Engineer: What surface of the target does this nanobody cover?

Analyst: A stretch of beta strands and neighbouring loops on the C2 domain of human PI3K gamma (phosphatidylinositol 4,5-bisphosphate 3-kinase catalytic subunit gamma). The structures and binding effects are all model predictions, and experiments might show otherwise.

Engineer: Here is the target: CDRKFRVKIRGIDIPVLPRNTDLTVFVEANIQHGQQVLCQRRTSPKPFTEEVLWNVWLEFSIKIKDLPKGALLNLQIYCGKAPALSSKASAESPSSESKGKVQLLYYVNLLLIDHRFLLRRGEYVLHMWQISGKGEDQGSFNADKLTSATNPDKENSMSISILLD

And the starting nanobody: DVQLVESGGGLVQAGGSLRLSCAASGFTSDSGFQYWGRQAPGKGREWVSGIFLLVGTTYYASSVKGRFTISRDNAKNTLYLQMNNLKPEDTALYYCATIELSFGPLIRKKEYWGQGTQVTVSS

Numbering is sequential along each chain, with no antibody scheme. Would G32->D/G104->Q in the binder be expected to raise or lower binding?

Analyst: Lower it, most likely, so the start remains the running best. Binder G32, in CDR1, makes a backbone hydrogen bond to target Q103, while G104, in CDR3, has no consistent partner. The mutant has no reliable predicted placement. Either loop may need glycine's small size or flexibility, but this round cannot say which.

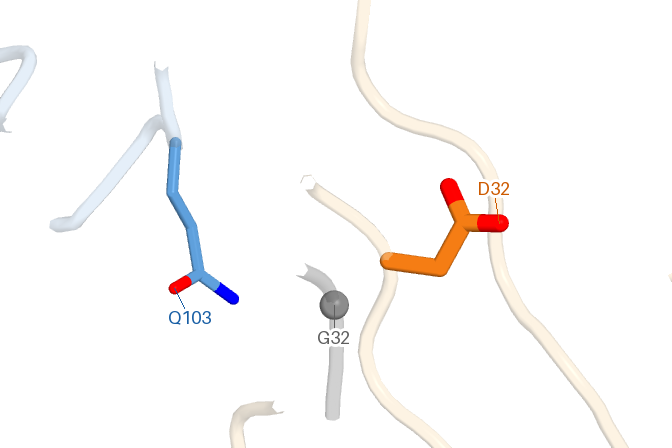
G32->D near target Q103, with the old side chain gray, the new one orange and target residues blue. Dashes in these pictures mark polar contacts in a single prediction; the text counts only contacts that most of the models share.

Engineer: Say we put L101->Y/P105->G into the binder. Gain, loss, or no real change?

Analyst: A large predicted gain, and both CDR3 mutations carry forward. Binder L101 rests against target L104; tyrosine keeps that contact and also reaches target I131. Binder P105 lies on target V37, whereas glycine makes backbone hydrogen bonds to target E28 and Q76. Binder F103 also picks up target F26. Removing proline frees a backbone NH and may let the loop settle against the strands, though neither mutation can take the credit alone.

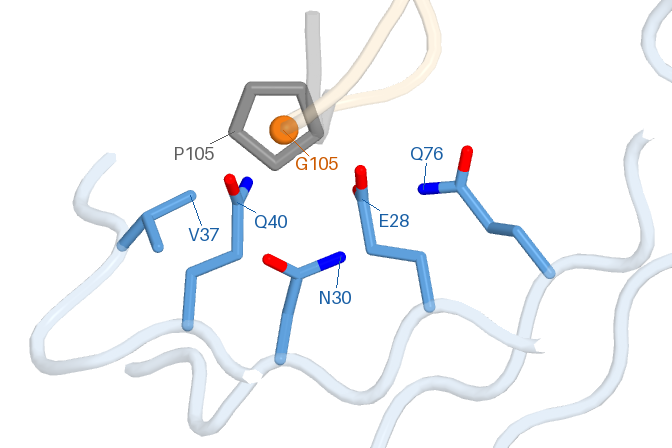
P105->G with target E28, N30, V37, Q40 and Q76.

Engineer: Evaluate the effect of Y59->E on affinity.

Analyst: Predicted affinity increases, and E59 joins the running best. In CDR2, the tyrosine lies against target Q130 and hydrogen-bonds to it; glutamate only grazes target G133. Binder L54 gains target L23, C79 and G80, while binder F33, F52 and V55 give up some packing. The benefit may come from CDR2 resettling, since glutamate's own contacts don't explain it.

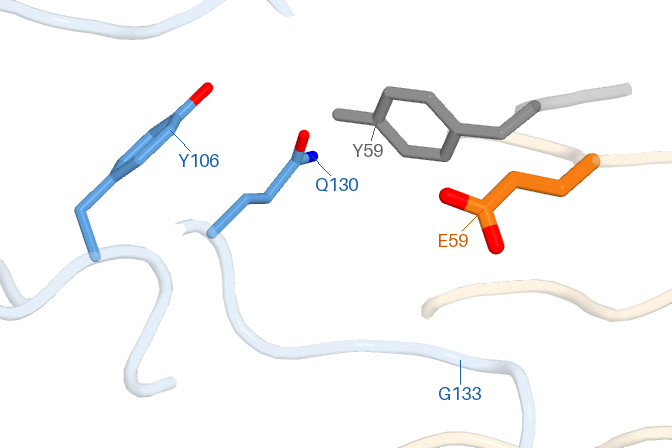
Y59->E with target Y106, Q130 and G133.

Engineer: How would you describe the impact of F52->L/S102->R?

Analyst: Probably negative in the prediction, so neither is kept. Binder F52, in CDR2, touches target Q103 and I131, and leucine retains only Q103. Binder position 102, in CDR3, just brushes target Y78 as either residue. Binder S31 also loses its hold on target V102 and Q103. Those losses may matter, but the two mutations' effects can't be separated.

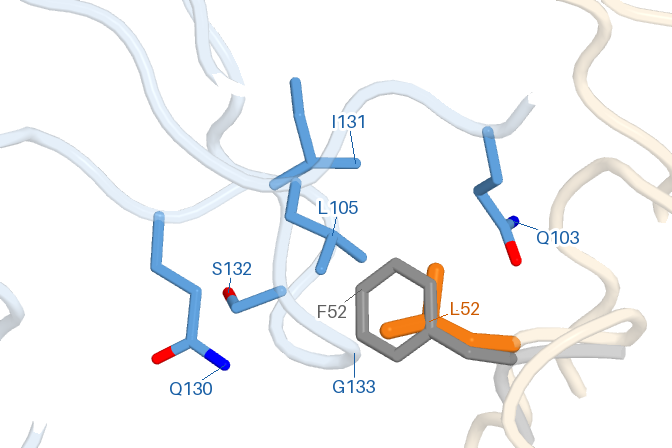
F52->L with target Q103, L105 and Q130 through G133.

Engineer: Relative to the running best, would S31->T raise or lower binding?

Analyst: It is predicted to lower it, with some doubt, and serine stays. This CDR1 serine hydrogen-bonds to the backbone of target G100 and V102. Threonine instead leans on target K101 and V102, and binder L54 loses its backbone bond to target Q103. The added methyl may keep the hydroxyl from lining up with the target backbone.

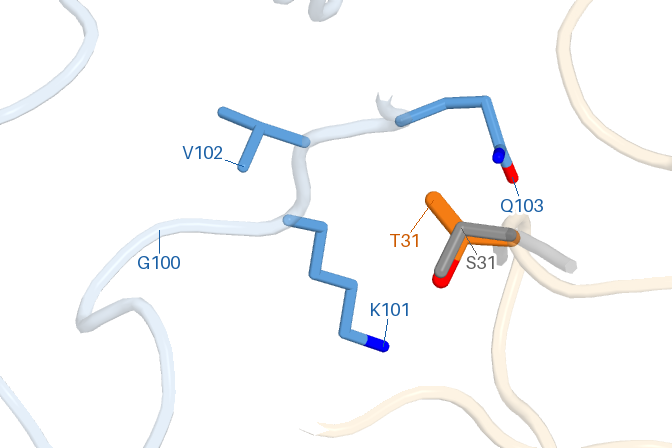
S31->T with target G100, K101, V102 and Q103.

Engineer: Suppose we introduce K109->P. Gain, loss, or no real change?

Analyst: A predicted loss, so lysine remains. Binder K109, in CDR3, contacts target F141 and hydrogen-bonds to the backbone of target E136. Proline keeps the F141 contact but cannot donate a hydrogen bond, and binder I107 comes away from target Q76. The missing bond and a stiffer loop could both contribute.

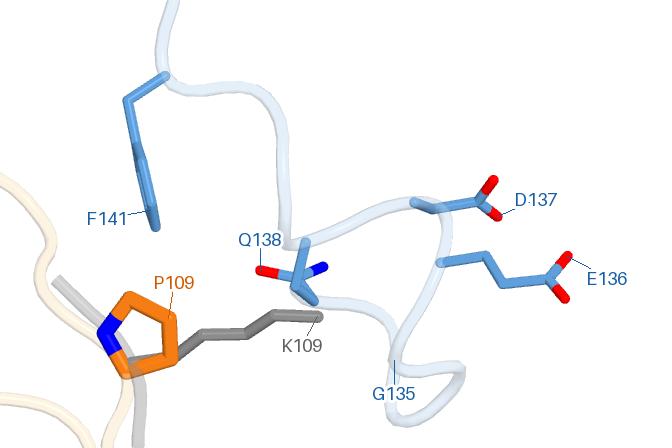
K109->P with target G135 through Q138 and F141.

Engineer: What does F52->I/I107->L do to affinity?

Analyst: Computed affinity decreases, and the pair is dropped. Binder position 52 keeps target Q103 but trades I131 for L105. Binder I107, in CDR3, sits among target Q76, L104, Y107 and F141, with a backbone hydrogen bond to target N142. Leucine loses both L104 and that bond. Either mutation could be responsible.

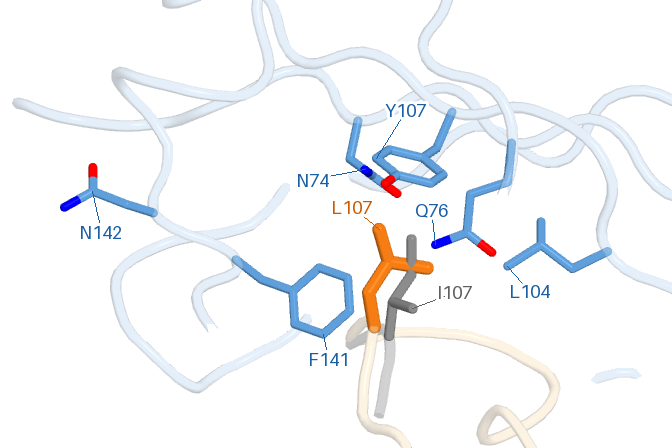
I107->L with target N74, Q76, L104, Y107, F141 and N142.

Engineer: How would you describe the impact of I107->L alone?

Analyst: Strongly negative in the prediction, so isoleucine stays. Here leucine leaves that whole cluster for target I131, G139 and S140. The two side chains are the same size but branch differently, which suggests this site selects for shape as well as hydrophobicity. Why the double mutant suffers less is uncertain, though its leucine stays near most of the original partners.

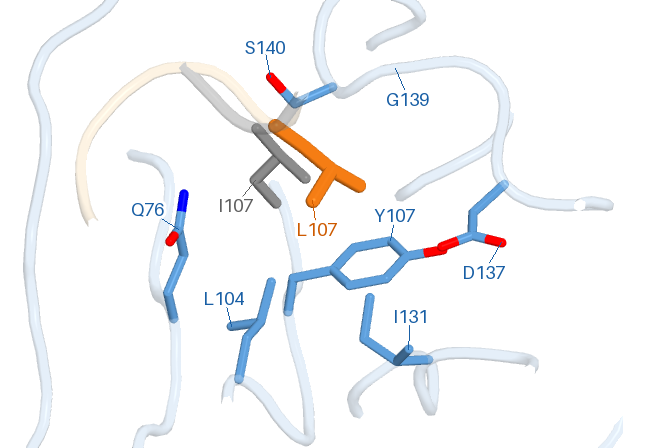
I107->L with target Q76, L104, Y107, I131, G139 and S140.

Engineer: Would you expect V55->K/T57->M to raise or lower binding?

Analyst: Lower it sharply, by the prediction, and neither CDR2 mutation is kept. Binder V55 nestles against target P18, L23 and L105, with backbone hydrogen bonds to target N20 and Q103. Binder T57 has no lasting contact. With both changed, the model cannot place the binder with confidence.

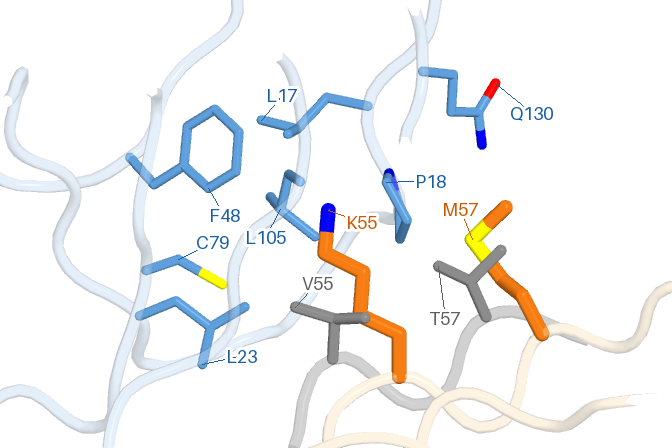
V55->K/T57->M with target L17, P18, L23, F48, C79, L105 and Q130.

Engineer: Say we make only V55->K. Gain, loss, or no real change?

Analyst: A large predicted loss, leaving the running best unchanged. Again there is no dependable bound arrangement, so lysine is enough to do the damage. A long, charged side chain plausibly fits poorly among the nonpolar target residues that surround the valine.

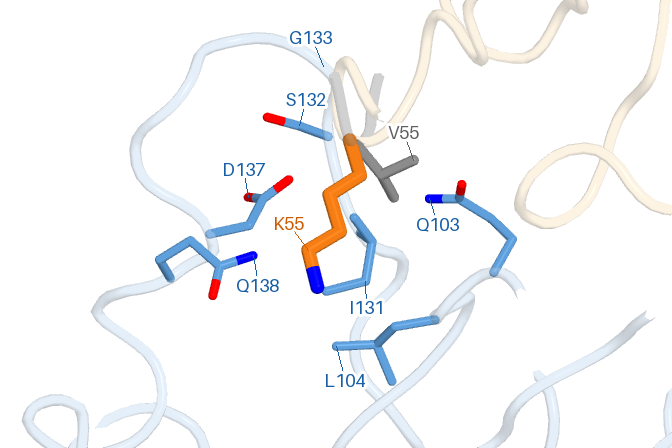
V55->K, with the old binder laid onto the new pose, near target Q103, L104, I131 through G133, D137 and Q138.

Engineer: Evaluate the effect of F103->V on affinity.

Analyst: No discernible effect is predicted, and phenylalanine stays. Binder F103, in CDR3, touches target F26, R42, Y78, K99 and V102, while valine reaches only V102. New contacts elsewhere, including those of binder V55 and T57 with target R19, may compensate. A residue with many neighbours is not necessarily essential.

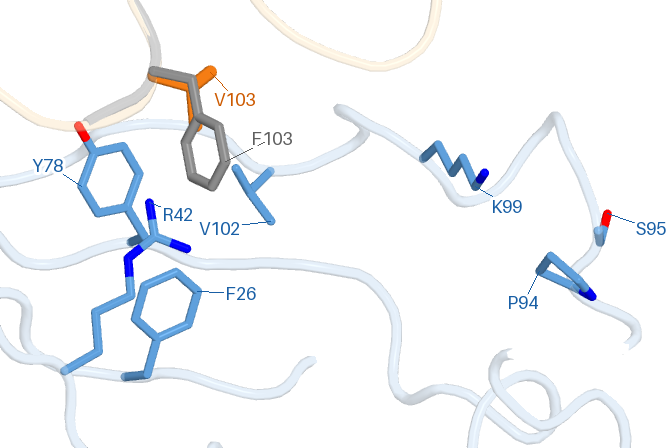
F103->V with target F26, R42, Y78, P94, S95, K99 and V102.

Engineer: And how would you describe the impact of F103->P?

Analyst: Negligible, the model suggests, so it isn't adopted. Proline keeps target Y78 and K99 and adds S98, but gives up the ring's other partners. The binder shifts, and its framework W47 gains a hydrogen bond to the backbone of target S132. The interface seems able to rearrange around this position.

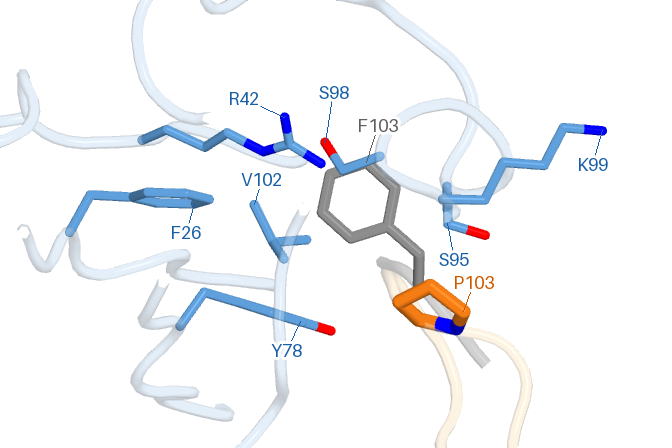
F103->P with target F26, R42, Y78, S95, S98, K99 and V102.

Engineer: Would F52->N be expected to raise or lower binding?

Analyst: Raise it, most likely, making this the running best. The ring's packing against target Q103 and I131 gives way to a hydrogen bond with Q103. Binder I99 gains target G133, although binder L54 and V55 lose their backbone bonds to target Q103. A small amide may suit that glutamine better than a hydrophobic group does. The leucine and isoleucine variants fit that reading, but each came with another mutation.

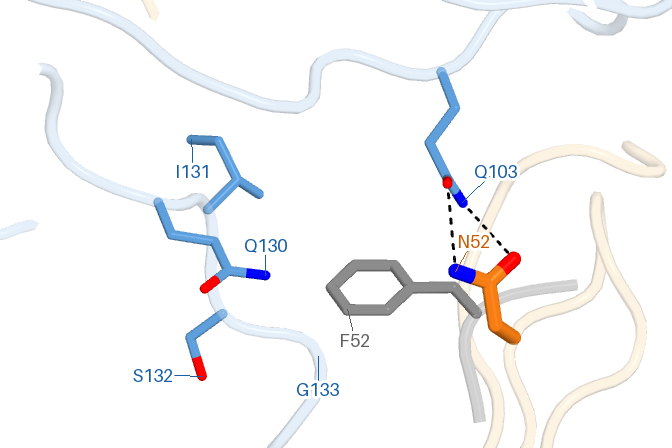
F52->N with target Q103 and Q130 through G133.

Engineer: Say we engineer in V55->S. Gain, loss, or no real change?

Analyst: No real change is predicted, so valine remains. In this running best, binder V55 only skims target N20 and L23, and serine makes a backbone hydrogen bond to N20. There is apparently little packing left to lose. Serine also lacks lysine's length and charge, though that comparison spans different backgrounds.

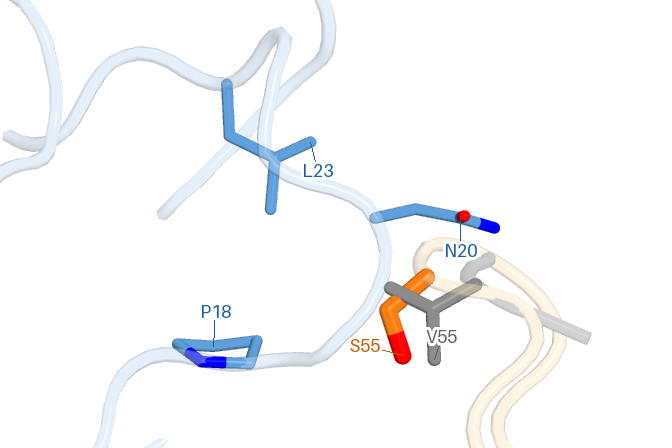
V55->S with target P18, N20 and L23.

Engineer: What is the effect of G105->Y on affinity?

Analyst: Modelled affinity falls steeply, and glycine stays. Its backbone hydrogen bonds to target E28 and Q76 disappear as tyrosine settles against target V37 and Q40, bonding to Q40 through its backbone. Binder G104 also switches its backbone bond from target Y78 to Q40. The bulky ring probably pushes this turn out of its close fit.

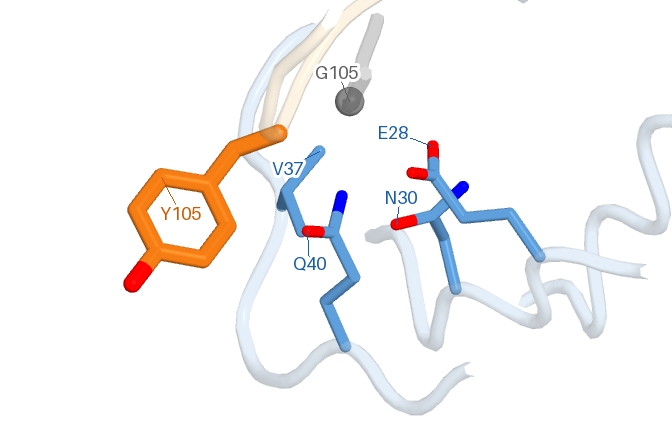
G105->Y with target E28, N30, V37 and Q40.

Engineer: How would you describe the impact of F103->W?

Analyst: Negligible in the prediction, so the running best stands. Tryptophan keeps target F26, Y78 and V102, exchanging R42 and K99 for P94 and S98. Together with valine and proline, it suggests that this spot accepts nonpolar side chains of very different sizes.

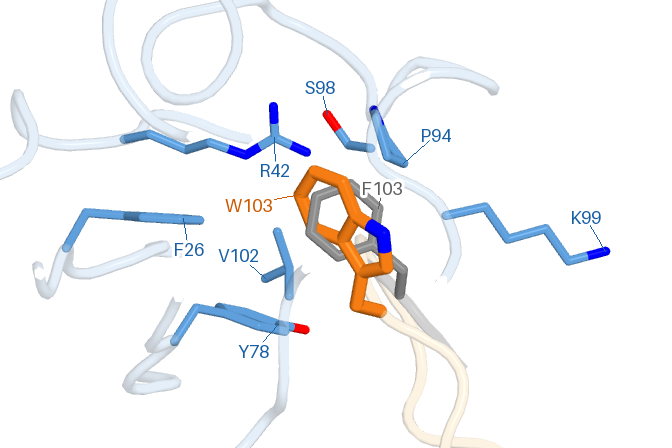
F103->W with target F26, R42, Y78, P94, S98, K99 and V102.

Engineer: Would F33->H/S102->I raise or lower binding?

Analyst: It is expected to lower it greatly, and neither is kept. Binder F33, in CDR1, lies against target Q103, I131 and G133, while binder S102 hardly reaches target Y78. The mutant has no convincing placement. A smaller, more polar ring at 33 is a plausible cause, but isoleucine at 102 could also disturb CDR3.

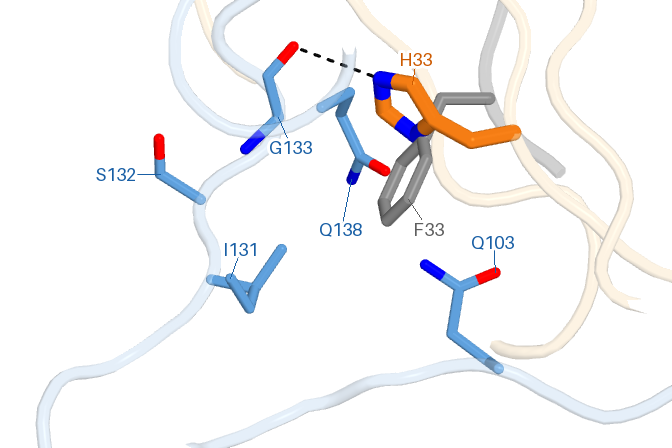
F33->H with target Q103, I131, S132, G133 and Q138.

Engineer: Which design ranks best overall?

Analyst: The one carrying F52->N/Y59->E/L101->Y/P105->G. It is predicted to bind far better than the start, with a confidently modelled interface.

Its sequence is: DVQLVESGGGLVQAGGSLRLSCAASGFTSDSGFQYWGRQAPGKGREWVSGINLLVGTTEYASSVKGRFTISRDNAKNTLYLQMNNLKPEDTALYYCATIEYSFGGLIRKKEYWGQGTQVTVSS

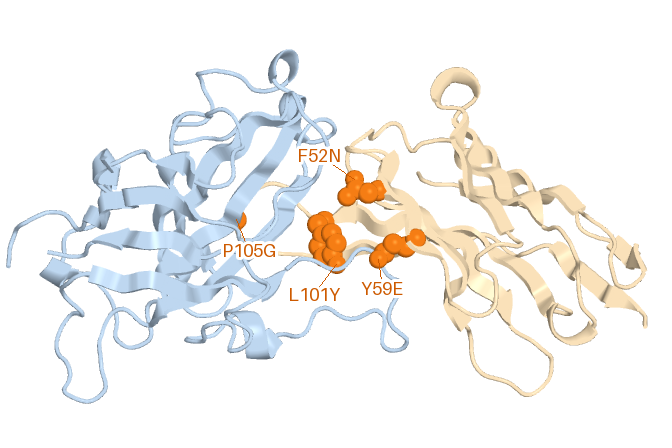
The whole final complex, target pale blue and binder pale orange, with side chains that differ from the start as orange spheres.

Engineer: So what does this target want from a binder?

Analyst: The predictions favor a CDR3 lying close against the strands, with binder G104 and G105 offering backbone hydrogen bonds to target Y78, E28 and Q76. They favor isoleucine at binder 107, against target Q76, L104, Y107 and F141. Binder Y101 meets target I131 and F141 and bonds to the S132 backbone, though its benefit is never isolated.

Around target Q103, they favor a small amide at binder 52, with F33 and L54 supplying hydrophobic packing, and probably serine at 31 for its bond to the target backbone. Glutamate outranks tyrosine at binder 59, perhaps indirectly, and binder 103 tolerates varied nonpolar residues.

In the binder, they argue against bulk at 105, leucine at 107, lysine at 55 and proline at 109. The paired mutations also suggest caution at 32, 33 and 104.